The starting design is a 78-residue minibinder of three helices, and the model finds no reliable way to seat it on its target, a GNAT family acetyltransferase. Every structure and outcome here is computed, and none rests on a binding measurement.

Target sequence: MIQKRKIRKATLDDIANIQNITKITWNQTYEGLIPSEIQDKFIESAYSNENMEKRVRHSLFLVATVNDRVIGFANFFLRESEAILGAMYISPNEQGKGFGSEILAAALEDLKGVSKIYVEVENGNKTGEAFYQAKGFSLLEEYEDDFYGHILKTKRMVLDNSN

Starting binder: MDFIEFMKDMLEEFIKEIFEDEDFSEEEFLKLTAEVFEVVRKIARKNPNGKSFSAADFLAFFKAVVQDYLERKEKRKE

The two are predicted to dock like this:
Amino acid sequence: MIQKRKIRKATLDDIANIQNITKITWNQTYEGLIPSEIQDKFIESAYSNENMEKRVRHSLFLVATVNDRVIGFANFFLRESEAILGAMYISPNEQGKGFGSEILAAALEDLKGVSKIYVEVENGNKTGEAFYQAKGFSLLEEYEDDFYGHILKTKRMVLDNSN
Amino acid sequence: MDFIEFMKDMLEEFIKEIFEDEDFSEEEFLKLTAEVFEVVRKIARKNPNGKSFSAADFLAFFKAVVQDYLERKEKRKE
Repeated sequence: MIQKRKIRKATLDDIANIQNITKITWNQTYEGLIPSEIQDKFIESAYSNENMEKRVRHSLFLVATVNDRVIGFANFFLRESEAILGAMYISPNEQGKGFGSEILAAALEDLKGVSKIYVEVENGNKTGEAFYQAKGFSLLEEYEDDFYGHILKTKRMVLDNSN
Repeated sequence: MDFIEFMKDMLEEFIKEIFEDEDFSEEEFLKLTAEVFEVVRKIARKNPNGKSFSAADFLAFFKAVVQDYLERKEKRKE
């Protein structure tokens, strides 16, 4: 049977699935590194029903589906002619199958009038940097912030969407 | 608004709330902040989806660590 792959805008009915994908991805990625109770409190706060409703209603929020099952998502915050990639999650079992590229392509079609898309990547995350480079993002700048004596190093990358 | 600037303001508001409502010292805050950053830095380098922690993610994680610490501290008093 051929799998039906689709990228579409999220609806409020997708929120529970988005929250579940986030929880599963955190549990698998950070087992042994972050206690599960702390993971749950983080997800309950950052991905609360209230926050998700606002994000779905007021940002470009896309889901990737296989046979109508949500397996990934991304959201973009818009400012005038620019967009910022706020989050992107692909279920671990579905990574490496082109869904990230499909989400970005769909976003570019929906971001009519947007000339630039930005993403911020942790300086030591070489896998993340390579992923966005492969999608056409280029390094724009590197910067440091002093956060209570701890240096945060960030790479800001940009995708040019103007012709 | 600068995303990092916004997150710093929100964290400072959270800190003020905690100092008013809890017996929670500046030294405890700095220790917990250091613990959060060590974990976040190590994990962010392994994130297979390429996404860094947003400032909102960091704030949510920091709140969770502080709340867990305060819950454990309160249980030891009783």

Each trial alters the binder and is compared with the running best. Its substitutions carry forward only when it takes over that role.

Q: What do Leu11Asp/Ile15Ala in helix 1 and Ala60His/Ala64Gly in helix 3 do?

A: Predicted binding is weaker. Neither version settles on the target, so contacts cannot say why.

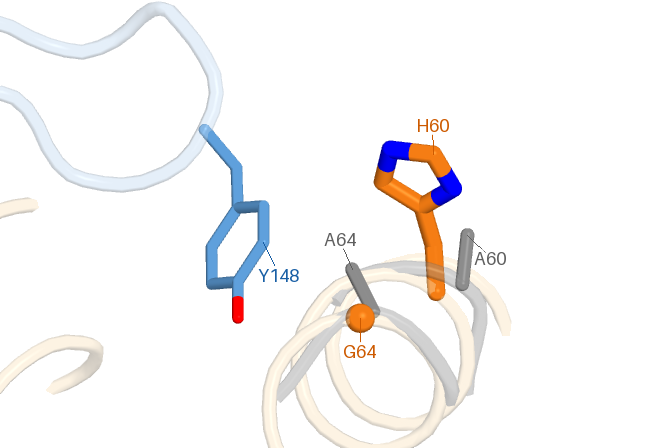
Ala60His/Ala64Gly overlaid near target Tyr148, with old side chains gray, new ones orange and target residues blue. Only one of the repeated predictions is pictured each time, with dashes for its possible hydrogen bonds; a bond that most other predictions lack is treated as absent in the text.

Q: What about Phe29Tyr/Gly50His/Phe61Tyr/Asp68Ser, spanning helices 2 and 3 and their connecting loop?

A: The set is predicted to be deleterious, and the binder's placement remains uncertain.

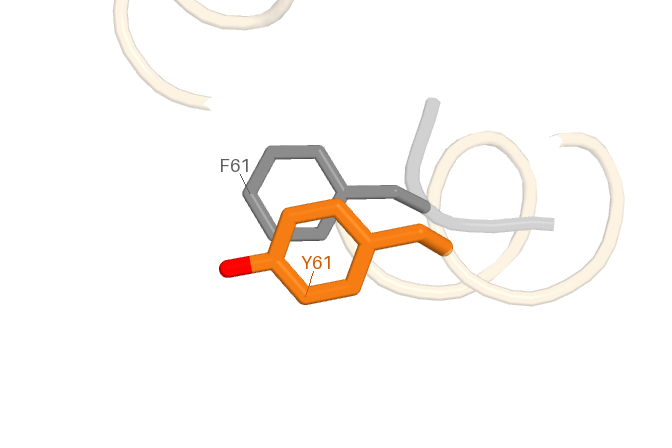
Phe61Tyr overlaid, with no target residue close enough to show.

Q: How does Thr33Ser/Pro48Glu/Gly50Trp/Ser52Ile, mostly in that loop, fare?

A: By the model, it is less likely to bind. There is still no dependable interface to interpret.

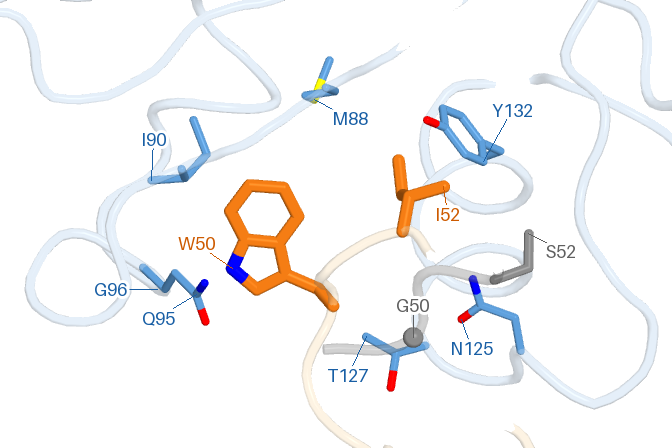
Gly50Trp/Ser52Ile overlaid near target Met88, Asn125 and Tyr132.

Q: And Ala34Gly/Arg41Gly/Ser52Tyr/Phe61Met, which puts two glycines into helix 2?

A: The modelled interaction gets weaker, with no clear pose. Glycine can destabilize helices, but its part here is unknown.

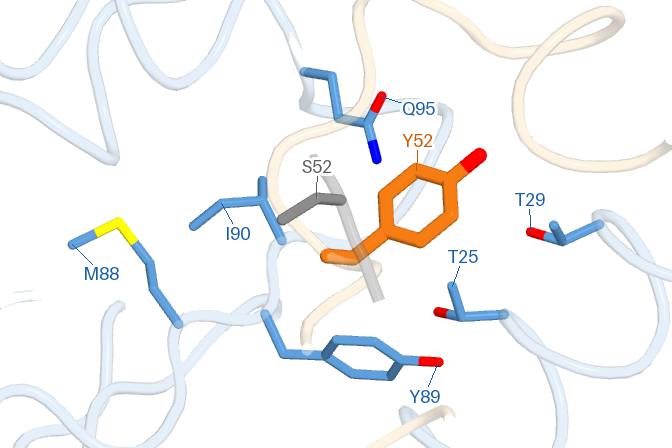
Ser52Tyr overlaid near target Thr25, Thr29 and Tyr89.

Q: What follows from Glu12Gln/Ile15Glu in helix 1 with Ala34Leu/Ala44Ile in helix 2?

A: They are predicted to impair binding, and the binder stays unplaced.

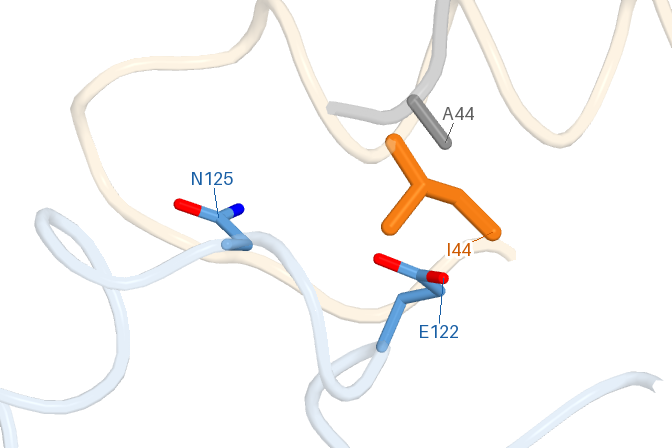
Ala44Ile near target Glu122 and Asn125.

Q: What happens with Ile4Leu/Phe29Ser/Ser52Ala/Phe61Tyr, touching each helix and the loop?

A: The set is predicted to be roughly neutral. No firm pose appears, and the start remains the running best.

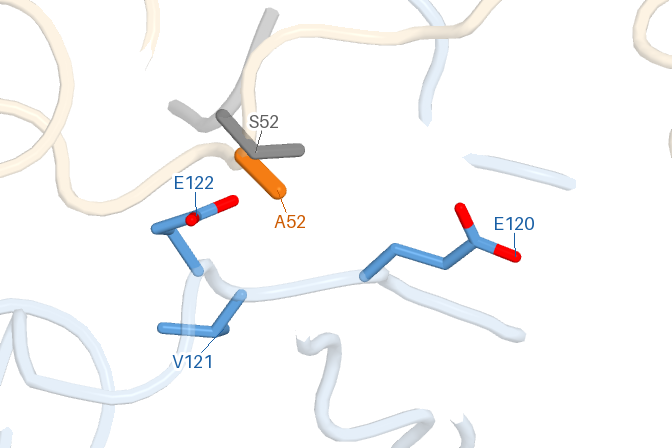
Ser52Ala near target Glu120, Val121 and Glu122.

Q: What does Asn47Gln/Lys51Met do in the loop, which has no defined contacts yet?

A: Predicted binding is stronger, making this the running best. The binder now has a pose: Met51 rests against target Tyr30 and Tyr89, while Gln47 grazes Tyr30 and Asn125. Uncharged, flexible methionine plausibly suits these aromatic rings better than lysine, though the substitutions are not tested separately.

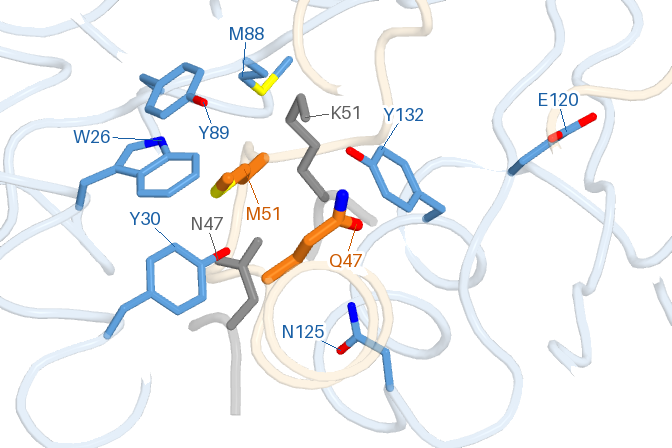
Asn47Gln/Lys51Met near target Tyr30, Tyr89 and Asn125.

Q: Binder Asp2 lies near the target's like-charged Asp145, Ser52 hydrogen-bonds to its backbone at Leu85 and Gly86, and Phe61 contacts its Trp26, Ile38 and Phe42. Val40 has no lasting partner. What comes of Asp2Thr/Val40Leu/Ser52Thr/Phe61Leu?

A: The set is predicted to be beneficial and is kept. Thr52 only brushes Gly86, Leu61 retains just Phe42, and Thr2 and Leu40 make no stable contact. Relief of charge repulsion may help, as may new packing by binder Val36 and Lys42 on target Phe147 and Ile34, respectively.

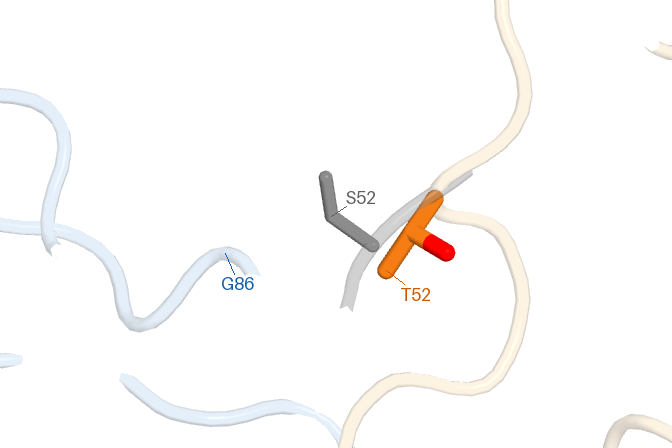
Ser52Thr overlaid near target Gly86.

Q: Binder Lys8 hydrogen-bonds to the backbone of target Asp146 and lies against Phe147 and Tyr148. Pro48 skims target Met88, while Asp57 and Asp68 meet Phe42 and Ile38. How does Lys8Val/Pro48Tyr/Asp57Val/Asp68Trp compare?

A: The modelled interaction gets weaker. Tyr48 reaches target Thr127 and Trp68 adds Glu37, but Val8 loses its partners and Val57 hardly meets Phe42. Valine lacks lysine's reach and amino group, which may explain part of the cost.

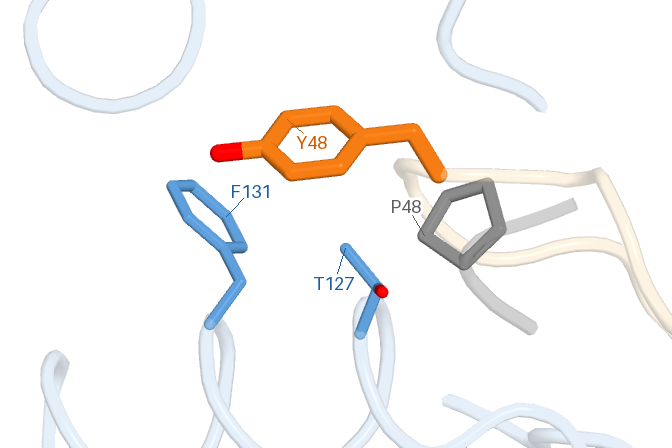
Pro48Tyr overlaid near target Thr127 and Phe131.

Q: Binder Gln47 now hydrogen-bonds to target Tyr30 and Asn125, Pro48 still skims Met88, and Glu5 and Leu30 have no regular partners. What does Glu5Gln/Leu30Ile/Gln47Asn/Pro48Lys bring?

A: It is predicted to improve binding and becomes the running best. The binder shifts: the restored Asn47 leans on target Asn125, Lys48 meets Thr29 and bonds through its backbone to Thr127, and Met51 reaches Thr25 and Trp26. Gln5 and Ile30 remain unengaged. Removing proline may let the loop settle differently.

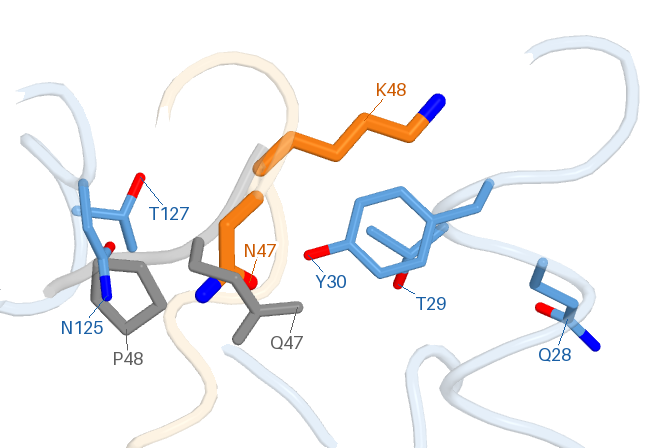
Gln47Asn/Pro48Lys overlaid near target Thr29, Tyr30, Asn125 and Thr127.

Q: Binder Phe3 and Phe58 lie on the target's acidic Asp145 and Glu122, Ile43 on its Trp26, Tyr30 and Ile34, and Val65 on its Ile38. What is the effect of Phe3Glu/Ile43Ala/Phe58Lys/Val65Tyr?

A: This design is more likely to bind, by the model, and carries forward. Lys58 hydrogen-bonds to target Thr154, Glu3 grazes Ile84, Ala43 keeps only Tyr30, and Tyr65 stays on Ile38. Taking greasy rings away from carboxylates may be what helps.

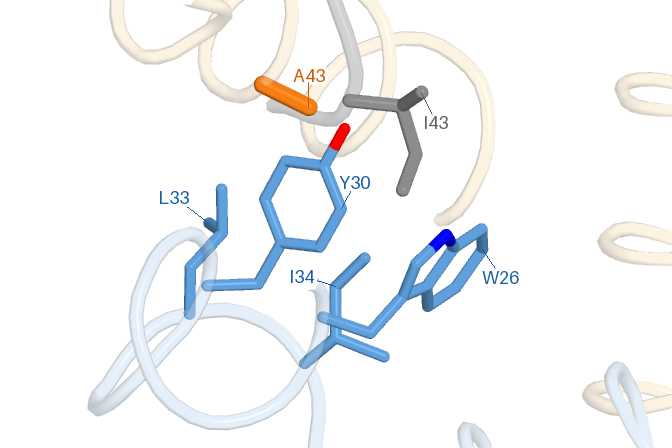
Ile43Ala near target Trp26, Tyr30 and Ile34.

Q: Binder Ile15 just reaches target Tyr148, Thr33 rests on His150, and Ala34 brushes that histidine. What about Ile15Trp/Thr33Leu/Ala34Gly?

A: Predicted binding is stronger, and all three stay. Leu33 packs against target Phe147, and binder Ile30 now engages Tyr148 and His150. Gly34 still brushes His150, while Trp15 finds no lasting partner. Leucine's larger nonpolar surface probably suits this aromatic loop.

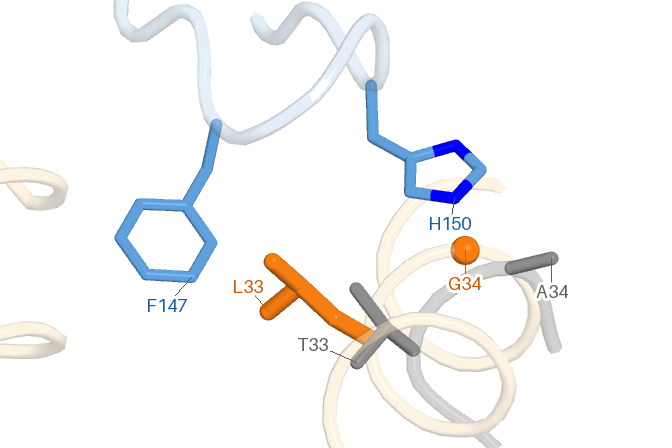
Thr33Leu/Ala34Gly near target Phe147 and His150.

Q: In helix 1, Ile4 and Glu12 make no consistent contact, and Met7 grazes target Asp145. What does Ile4Leu/Met7Leu/Glu12Asp do?

A: The modelled interaction gets stronger, giving a new running best. Leu4 nestles among target Tyr143, Glu144, Asp145, Phe147, Leu152 and Thr154, with a backbone hydrogen bond to Tyr143. Leu7 meets Phe147, and Asp12 hydrogen-bonds to Tyr148. Leu4 looks central, although Ile4Leu also appeared in the earlier neutral set, so its value may depend on context.

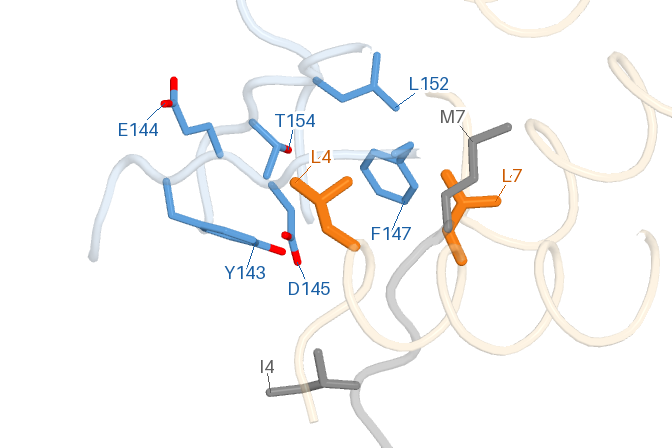
Ile4Leu/Met7Leu overlaid near target Tyr143, Phe147 and Leu152.

Q: With Leu4 in that site, Leu7 on target Phe147 and Ala64 on target Lys41, how does Leu4Ile/Leu7Trp/Ala64Trp fare?

A: Predicted binding is much weaker. Ile4 loses target Glu144 and Thr154, and its backbone bond moves from Tyr143 to Glu120. Binder Lys8 also loses its salt bridge to target Asp145. Trp7 adds Leu152 and Trp64 adds Phe42 and Ser45, yet their bulk, or isoleucine's different branching, may disturb the fit of helix 1.

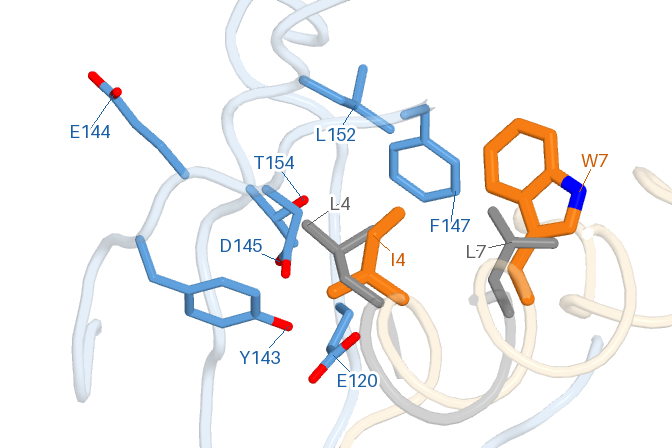
Leu4Ile/Leu7Trp near target Glu120, Tyr143, Phe147 and Leu152.

Q: Binder Glu3 now forms a salt bridge with target Arg79, Leu33 and Phe37 cover the target's Phe147 and His150, and Ala64 sits on its Lys41. What results from Glu3Asp/Leu33Glu/Phe37Tyr/Ala64Gly?

A: The set is predicted to be deleterious. The shorter Asp3 misses Arg79 and sits near the like-charged target Glu120. Glu33 keeps only Phe147, and Gly64 hardly reaches Lys41. Tyr37 gains a hydrogen bond to target Asp145, apparently too little to offset these losses.

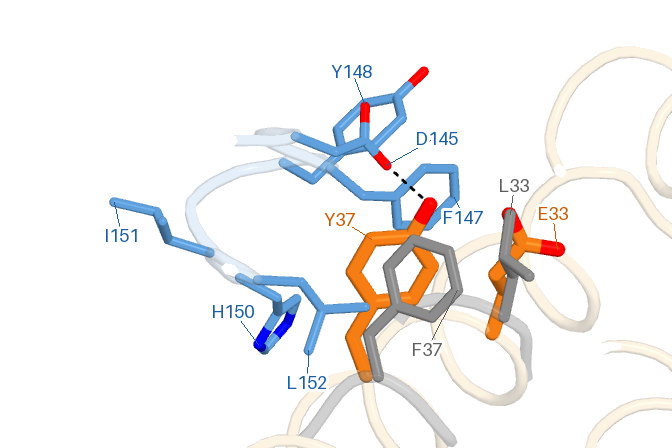
Leu33Glu/Phe37Tyr near target Asp145, Phe147 and His150.

Q: Binder Thr2 contacts target Tyr143, Ala44 meets Glu122 and Asn125, Thr52 meets Val121, and Ala64 meets Lys41. What does Thr2Phe/Ala44His/Thr52Leu/Ala64Trp do?

A: It is far less likely to bind, by the model, which can no longer place it reliably. Every replacement is larger, so crowding is plausible, but no single one can be blamed.

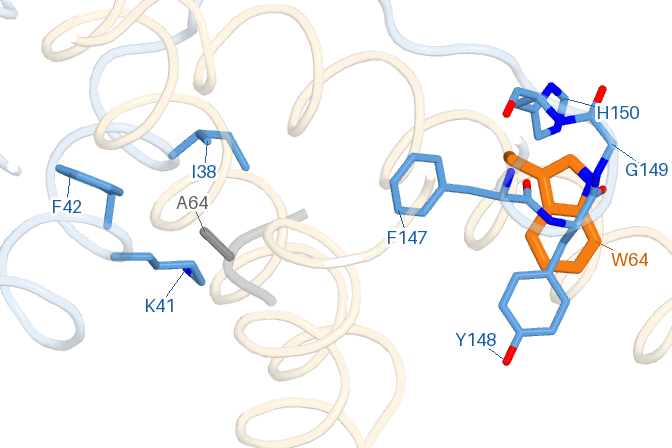
Ala64Trp overlaid on the earlier pose, near target Ile38, Lys41 and Phe42.

Q: Binder Phe37 lies on target Phe147, His150 and Leu152, Ala44 on Glu122 and Asn125, Asp57 on Phe42, and Leu61 on Trp26 and Ile34. What about Phe37Met/Ala44Arg/Asp57Glu/Leu61Gly?

A: These are predicted to impair binding severely. Met37 loses Phe147, and Gly61 gives up Trp26 and Ile34. Arg44 keeps the same neighbors, and Glu57 gains hydrogen bonds to target Tyr47 and Tyr89. The lost hydrophobic packing probably outweighs those polar gains.

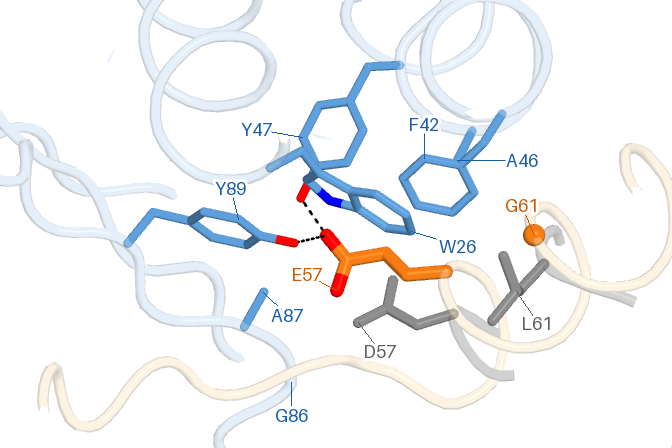
Asp57Glu/Leu61Gly near target Trp26, Phe42, Tyr47 and Tyr89.

The overall best is the design that emerges from Ile4Leu/Met7Leu/Glu12Asp. Its modelled interface is confident, and its predicted binding is far stronger than the start's.

Final binder: MTELQFLKDMLDEFWKEIFEDEDFSEEEFIKLLGEVFEVLRKAARKNKNGMTFSAADKLALFKAYVQDYLERKEKRKE

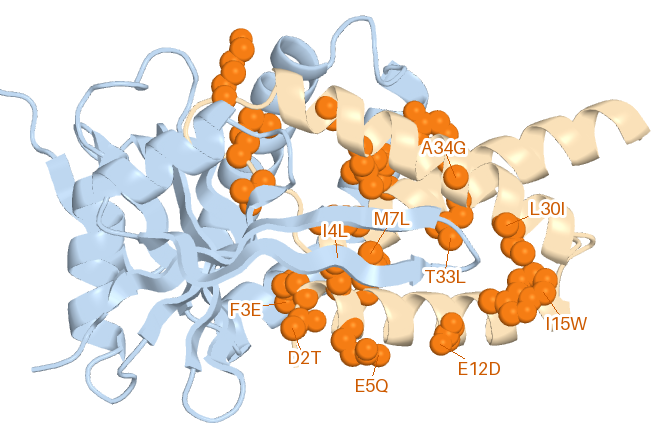
The final complex, with the target pale blue, the binder pale orange and side chains that differ from the start as orange spheres.

Since substitutions come in groups, the lessons for individual positions are inferences. The predictions favor nonpolar cover for the target's stretch from Tyr143 to Thr154, especially Phe147: leucines at binder positions 4, 7 and 33, and phenylalanine at 37. Around this patch they favor polar partners, with binder Glu3 reaching target Arg79, Lys8 pairing with Asp145, and Asp12 bonding to Tyr148.

On the target's other aromatic patch, they favor binder Met51 against Tyr30 and Tyr89, the unchanged Phe53 against Trp26 and Tyr30, and Leu61 against Trp26 and Ile34. Small residues appear to suit binder positions 44, 52 and 64.

The predictions disfavor sets that add bulk at those small positions, shorten Glu3 or Lys8, put a charge at 33, or strip the side chain from 61. Extra hydrogen bonds do not appear to make up for lost hydrophobic packing.